# Reading a nanobody interface, swap by swap

The surface in play belongs to a nitroreductase family deazaflavin-dependent oxidoreductase from Actinomycetes. The nanobody covers a mostly helical patch with a tyrosine and some small nonpolar residues at its center. Acidic and basic side chains surround them, and a loop runs along one edge.

Target sequence: MNRVEHTGHMRNTQRPSPPTGVKRRLLRAPVTLYRWHLGGLLGHRFLLLEHVGRRSGKTRQVVLEVVDHDDASDSWVVAAGYGTASDWYRNLTAHPRARVQVGRRRSEVEADFLGTEEGGDLMAYYGSVHPRIGVRLCKSMGFDVDGTPEDFREAGRHIHFVRLRPVRA

Starting nanobody: QVQLQESGGGLVQAGGSLRLSCVASGRTDSINWMVWFRQAPGKERKFVAAINDGTTIYAESVKGRFTISRDNAKNTVHLQMNSLKPEDTAVYYCHSGRLFRRPSYWGKGTQVTVSS

Binder numbering is sequential along the chain shown, not a standard antibody scheme.

At the start, the binder's Val35, Phe37, Phe47 and Ala50 all pack on the target's Tyr125. Binder Trp33 covers target Ser128 and Val129, and Ile57 sits on Ala124 and Pro149. At the rim, binder Lys46 pairs with target Glu118, and binder Glu60 with target Arg153.

All the structures are models, and every verdict on binding comes from a computed estimate of the interface, not an experiment. Each candidate is compared with the incumbent, the best design so far.

## Val35Glu and Ser104Lys

Here is the call for Val35Glu with Ser104Lys: predicted binding is down, and by a lot. The starting design stays the incumbent. Val35, in CDR1, packs on target Tyr125, while Ser104, in CDR3, only grazes target Asp71. With both swaps the model no longer settles on a docking, so there are no new contacts to read. A likely factor is Glu35, which puts a charge where a nonpolar side chain met an aromatic ring.

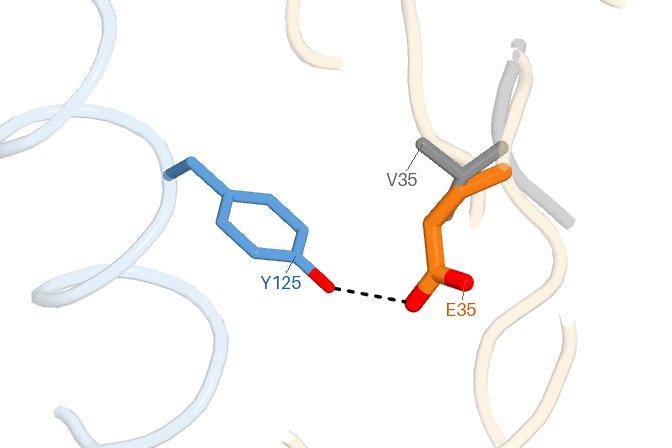
Val35Glu in close-up, with the old side chain gray, the new one orange and target Tyr125 blue. Each close-up shows one of several predicted models, with close polar atoms joined by dashes; a bond that most other predictions lack is treated as absent in the text.

## Ser104Lys

Note re Ser104Lys on its own: it is predicted to weaken affinity for the target, so the incumbent stays. Lysine's positive charge looks suited to nearby target Asp71, yet the docking again becomes uncertain, and the contacts don't explain why. The drop is smaller than when Glu35 came along too, which suggests that Glu35 does harm of its own.

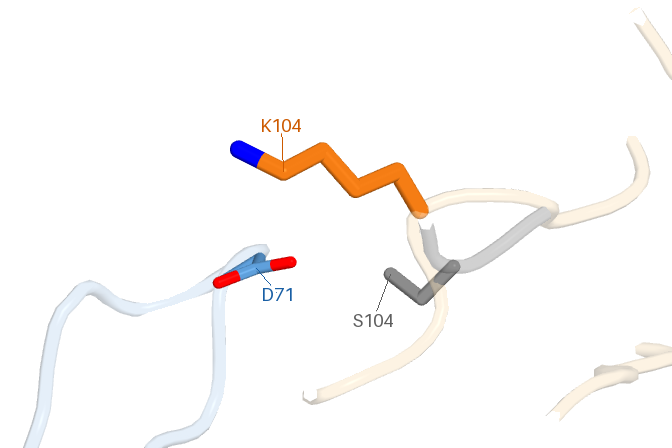
Ser104Lys in close-up, with target Asp71.

## Leu99Ile

With Leu99Ile, the predicted hold of the binder on the target is about unchanged, and the incumbent stays. Leu99, in CDR3, lightly touches target Val129 and His130; Ile99 touches only His130. The two side chains are alike in size and greasiness, which probably accounts for the flat result.

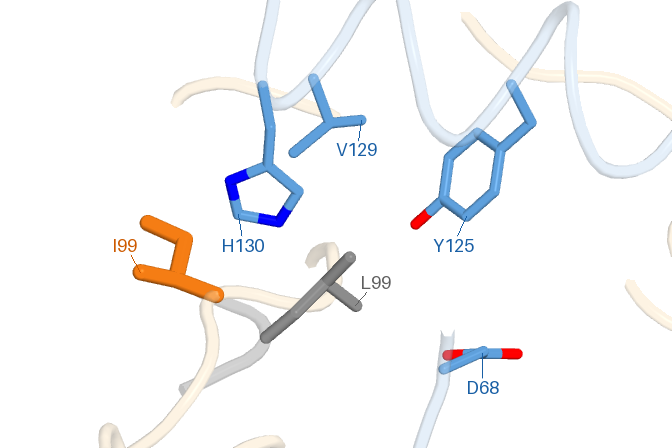
Leu99Ile in close-up, with target Asp68, Tyr125, Val129 and His130.

## Trp33Tyr, Ile57Val, Phe100Gln and Arg101Ser

Trp33Tyr, Ile57Val, Phe100Gln and Arg101Ser together in the binder are expected to raise affinity for the target, and this candidate becomes the incumbent. The binder shifts on the surface. Tyr33 keeps target Val129 but leaves Ser128, and Val57 still packs on Ala124 and Pro149. Phe100 gives up light touches on target His44, Arg45, His69 and His130, and Gln100 finds no steady partner. Position 101 has none before or after.

Elsewhere, the side chain of binder Asn52 now hydrogen-bonds to the backbone of target Ser128, and Leu99 packs on Val129. The backbone bond from binder Ser61 to target Glu117 is lost. Four swaps came together, so none can claim the gain.

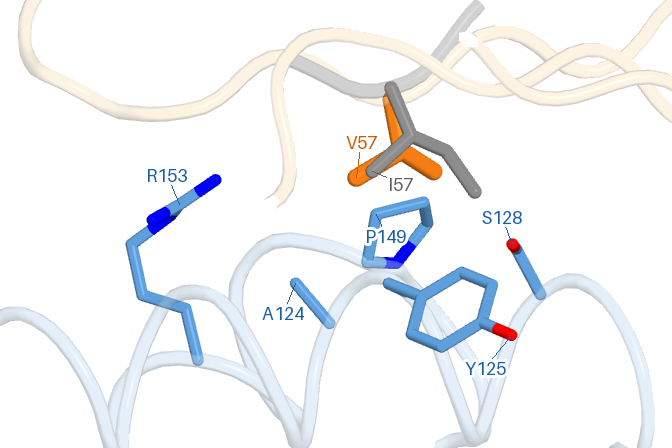
Ile57Val in close-up, with target Ala124, Tyr125, Ser128, Pro149 and Arg153.

## Leu99His

Here is the call for Leu99His: predicted binding is up, and the swap is carried forward. Leu99 packed on target Val129, whereas His99 only skims Val129, His130 and Pro131. The clearer gains are next door: binder Tyr33 now also packs on target His130, and the backbone of Gln100 hydrogen-bonds to His130. Perhaps a polar side chain at 99 suits this loop better than a greasy one.

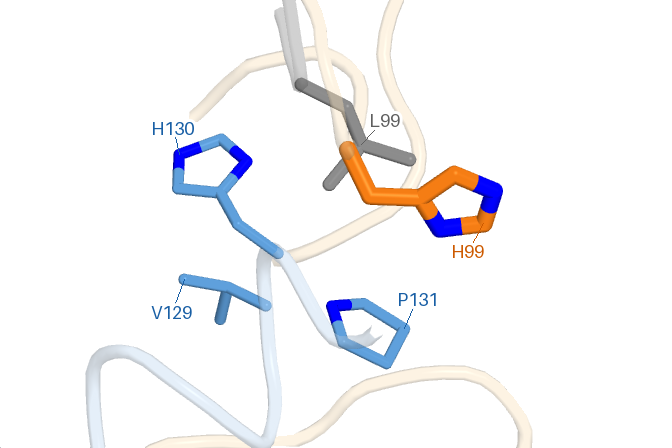
Leu99His in close-up, with target Val129, His130 and Pro131.

## Thr55Trp and His99Ser

Note re Thr55Trp with His99Ser: the pair is predicted to improve affinity for the target, and it becomes the incumbent. Thr55, in CDR2, only brushed target Pro149; Trp55 packs on Thr148 and Pro149. Ser99 trades histidine's light touches for a side-chain hydrogen bond to the backbone of Val129. Trp55's broad ring plausibly covers more of the target loop, but the pair was not split, so the credit is shared.

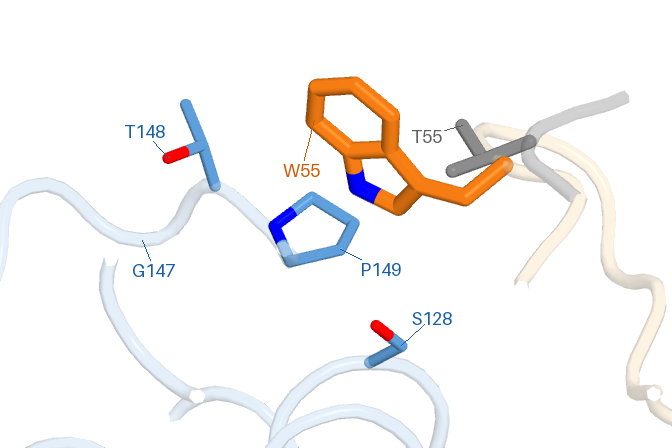
Thr55Trp in close-up, with target Ser128, Gly147, Thr148 and Pro149.

## Asn52Leu, Ala59Asp, Arg98Asp and Ser99Asp

With Asn52Leu, Ala59Asp, Arg98Asp and Ser99Asp, the hold of the binder on the target is predicted to loosen severely. The incumbent stays. Asn52 and Ser99 each had a side-chain hydrogen bond to the target's backbone, at Ser128 and Val129. Arg98 skimmed His130, and Ala59 skimmed Asp121. None of this can be traced in the new model, which has no dependable docking. One plausible problem is Asp59, which would bring a negative charge near target Asp121, but four swaps share the blame.

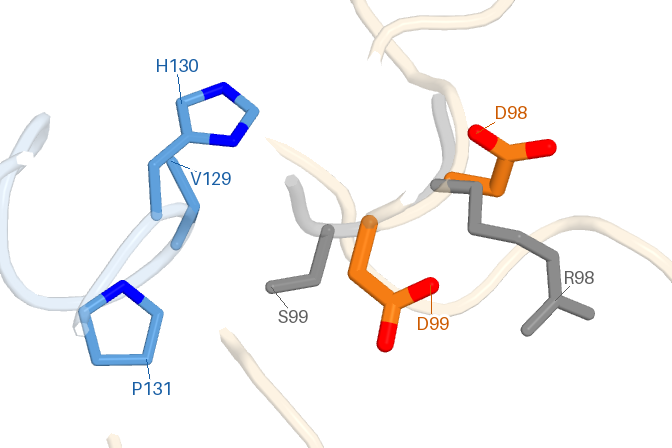
Ser99Asp and Arg98Asp laid onto the earlier design's pose, with target Val129, His130 and Pro131.

## Trp55Thr, Ser99Asp, Gln100Phe and Pro103Glu

Trp55Thr, Ser99Asp, Gln100Phe and Pro103Glu together in the binder are expected to lower affinity for the target, so the incumbent stays. Thr55 keeps Pro149 but loses Thr148. Asp99 bonds to target His130 instead of the backbone of Val129.

In the incumbent, Gln100 packs on target His130, Arg132 and Ile133, its backbone bonds to His130, and its side chain bonds to the backbone of Arg132. Phe100 keeps only packing on Arg132; its side chain has no polar group for such a bond. Position 103 touches nothing either way, and binder Glu44 loses its salt bridge with target Arg165. The swaps' shares can't be separated.

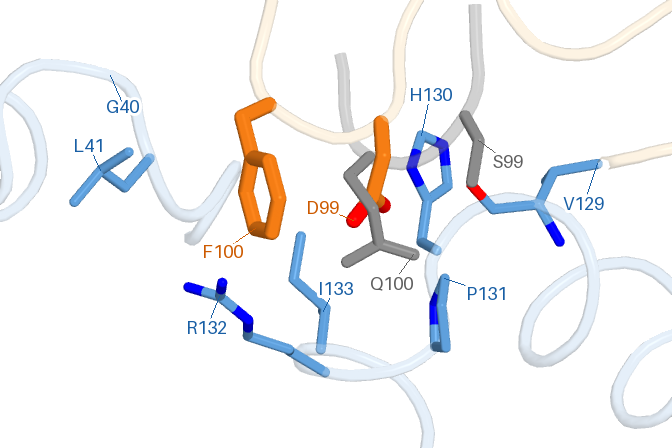
Gln100Phe and Ser99Asp in close-up, with target Gly40, Leu41, Val129, His130, Pro131, Arg132 and Ile133.

## Ala59Gly

Here is the call for Ala59Gly: predicted binding is about flat, and the incumbent stays. Either residue just grazes target Asp121. Binder Lys63 picks up a salt bridge with target Glu150, with no visible benefit in the prediction. Losing one methyl group at a lightly used position is a small change, which fits the result.

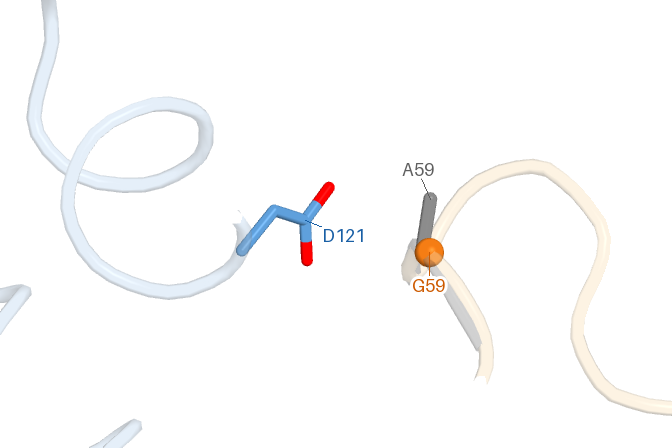
Ala59Gly in close-up, with target Asp121.

## Tyr33Trp, Trp55Thr, Val57Ile and Gln100Gly

Note re Tyr33Trp, Trp55Thr, Val57Ile and Gln100Gly: the set is predicted to weaken affinity for the target, and the incumbent stays. Trp33 swaps target His130 for Ser128, Thr55 merely brushes Pro149, and Ile57 packs just as Val57 did. Gly100 has no side chain to replace glutamine's contacts and only skims His130.

The side-chain bonds from binder Asn52 and Ser99 to the target's backbone vanish too, as does Phe47's packing on Asp121. Ala50 gains packing on Tyr125. The loss belongs to the set.

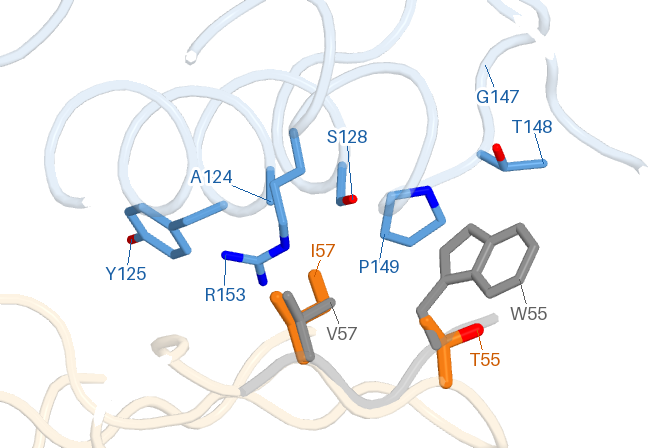
Val57Ile and Trp55Thr in close-up, with target Ala124, Tyr125, Ser128, Gly147, Thr148, Pro149 and Arg153.

## Val57Tyr

With Val57Tyr, the hold of the binder on the target is predicted to loosen badly, and the incumbent stays. Yet Tyr57 itself gains: it keeps target Ala124 and Pro149, then adds packing and a hydrogen bond to Arg153. Its neighbors pay, as Tyr58 loses its backbone bond to Arg153 and Glu60 its packing on Glu117. The likely reason is size, with the larger side chain disturbing a spot that valine fits.

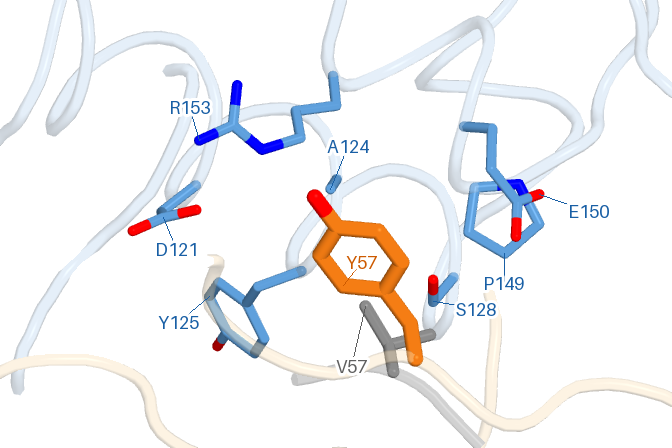
Val57Tyr in close-up, with target Asp121, Ala124, Tyr125, Ser128, Pro149, Glu150 and Arg153.

## Val35Met, Tyr58Asp, Gln100His and Ser104Arg

Val35Met, Tyr58Asp, Gln100His and Ser104Arg together in the binder are expected to leave affinity for the target about as it was, so the incumbent stays. Met35 keeps Tyr125 and adds Val129. Asp58 keeps the backbone bond to Arg153. His100 retains all of glutamine's contacts and adds Pro131, while Arg104 forms a salt bridge with target Asp68 and a side-chain bond to the backbone of His69.

Binder Val57 also reaches Tyr125, but Tyr33 loses His130 and Phe47 loses Asp121. Gains and losses may simply cancel.

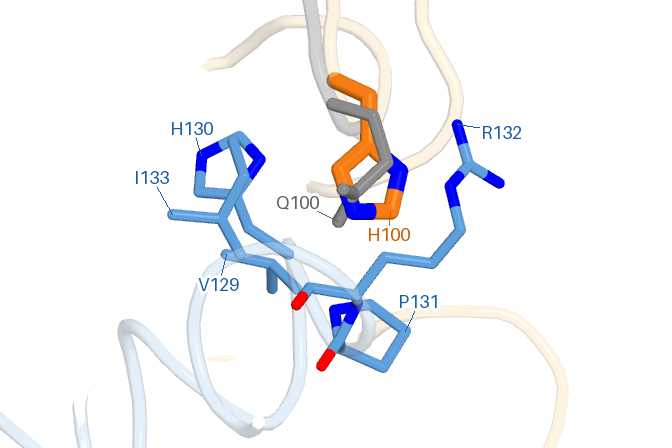
Gln100His in close-up, with target Val129, His130, Pro131, Arg132 and Ile133.

## Gly54Glu, Trp55Thr, Ser99Leu and Gln100Phe

Here is the call for Gly54Glu, Trp55Thr, Ser99Leu and Gln100Phe: predicted binding is sharply down, and the incumbent stays. Gly54 had no steady contact, but the other three replace residues that did, and the modelled docking falls apart. Leu99 and Phe100 lack the polar side-chain groups that bonded to the target's backbone, a plausible part of the loss.

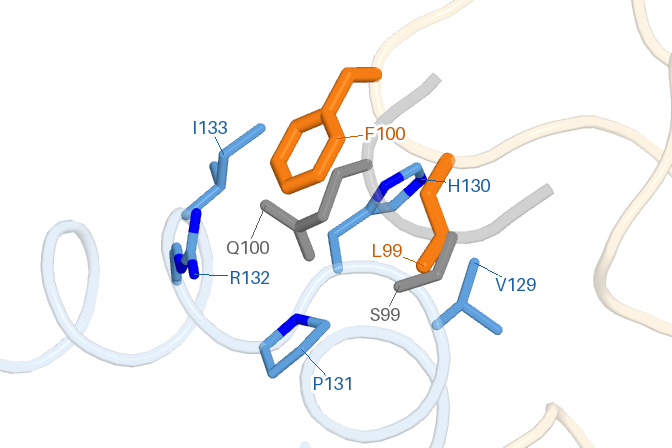
Gln100Phe and Ser99Leu in close-up, with target Val129, His130, Pro131, Arg132 and Ile133.

## Tyr33Trp, Asp53Glu, Val57Ile and Gln100Phe

Note re Tyr33Trp, Asp53Glu, Val57Ile and Gln100Phe: together they are predicted to weaken affinity for the target greatly. The incumbent stays. Asp53 had no steady contact and glutamate keeps its charge, so that swap looks mild. Tyr33, Val57 and Gln100 all had working contacts, and none can be followed into the uncertain new model. Phe100 again removes a polar side chain, though its share is unknown.

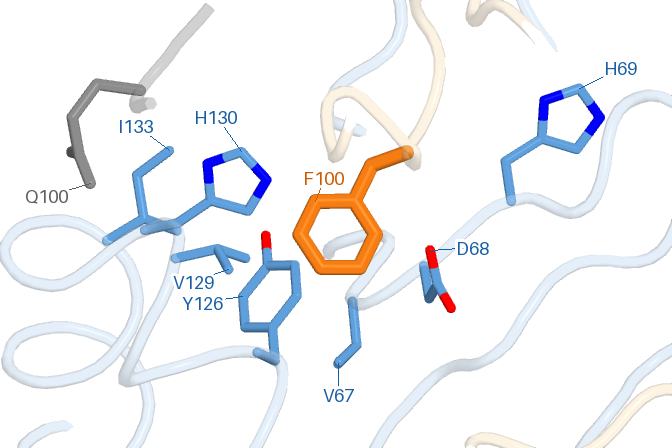
Gln100Phe laid onto the earlier design's pose, with target Val67, Asp68, His69, Tyr126, Val129, His130 and Ile133.

## Val35Glu and Arg98Asn

With Val35Glu and Arg98Asn, the hold of the binder on the target is predicted to loosen drastically, and the incumbent stays. Val35 packs on Tyr125, and Arg98 only skims His130. The model again finds no trustworthy docking. As before, a charge at 35 facing an aromatic ring is the likelier culprit, though Asn98 is not ruled out.

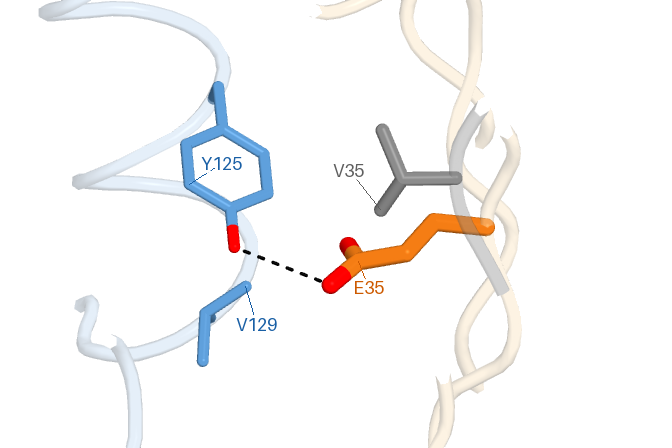
Val35Glu in close-up, with target Tyr125 and Val129.

## Tyr58Phe, Ala59Val, His95Phe and Ser101Thr

Tyr58Phe, Ala59Val, His95Phe and Ser101Thr together in the binder are expected to lower affinity for the target heavily, so the incumbent stays. Tyr58 bonds to Arg153 through its backbone, which phenylalanine also has. Ala59, His95 and Ser101 make only light touches, on target Asp121, Tyr125 and His130. Those contacts don't explain so large a drop, and the new docking is too uncertain to help.

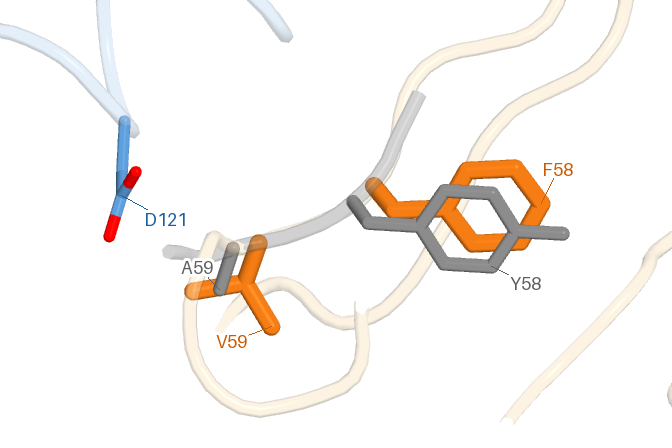
Tyr58Phe and Ala59Val in close-up, with target Asp121.

## Tyr58Trp and Gln100Tyr

Here is the call for Tyr58Trp with Gln100Tyr: predicted binding is down, and the incumbent stays. Trp58 keeps the backbone bond to Arg153. Tyr100 keeps its packing and its side-chain bond to the backbone of Arg132, but loses the backbone bond to His130. Binder Tyr33 also comes off His130. Tyrosine's bulk may disturb this stretch, though the two swaps were not separated.

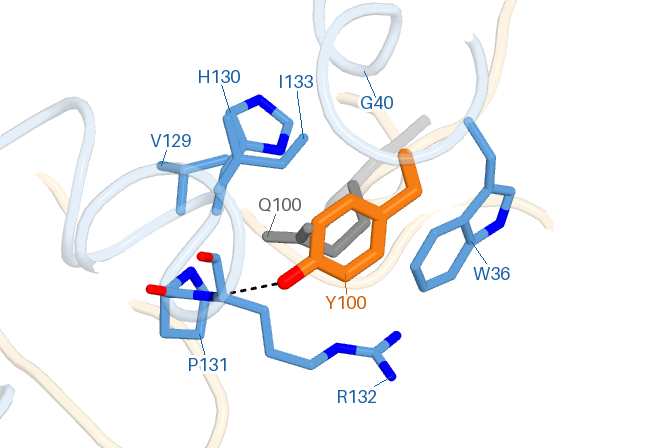
Gln100Tyr in close-up, with target Trp36, Gly40, Val129, His130, Pro131, Arg132 and Ile133.

## The design that stands

The best design is the one that gained Trp55 and Ser99, and it is predicted to bind far better than the start. It differs by Trp33Tyr, Thr55Trp, Ile57Val, Leu99Ser, Phe100Gln and Arg101Ser.

Final nanobody: QVQLQESGGGLVQAGGSLRLSCVASGRTDSINYMVWFRQAPGKERKFVAAINDGWTVYAESVKGRFTISRDNAKNTVHLQMNSLKPEDTAVYYCHSGRSQSRPSYWGKGTQVTVSS

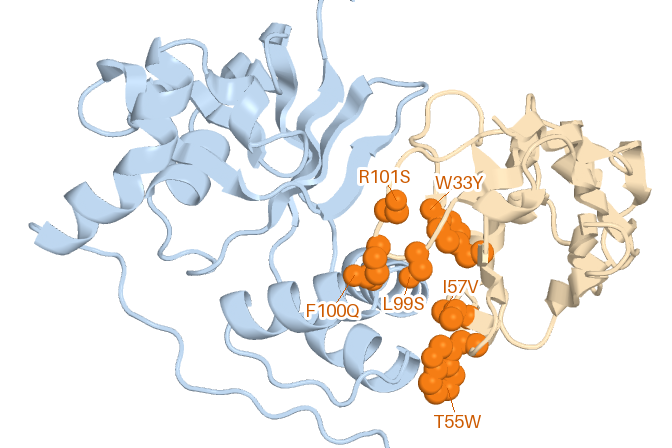
The whole final complex, with the target pale blue, the binder pale orange and the side chains that differ from the start as orange spheres.

## What this target wants from a binder

The predictions favor a nonpolar side chain at binder 35, against target Tyr125. Valine works, methionine is tolerated in a mixed set, and glutamate appears only in heavy losses. At 57, valine suits Ala124 and Pro149; tyrosine is the clearest single swap to avoid.

At 55, tryptophan covers Thr148 and Pro149, and every set that returns to threonine does worse, always in company. Tyrosine at 33 and asparagine at 52 also belong to the favored interface, though neither was tested alone.

In CDR3, the predictions favor a small, neutral polar residue at 99, where serine bonds to the backbone of Val129. Aspartate and a return to leucine appear there only in losing sets. At 100, glutamine both packs and hydrogen-bonds. Histidine is tolerated in a mixed set, while phenylalanine, glycine and tyrosine all turn up in losing ones.

Around the rim, charge pairing looks useful: binder Glu44 with target Arg165, Arg45 with Asp70, and Glu60 with Arg153. None of these was varied, so that rests on contacts alone. Position 59 accepts alanine or glycine. Position 104 is less clear, since lysine hurts in the starting design but arginine sits in a neutral set later on.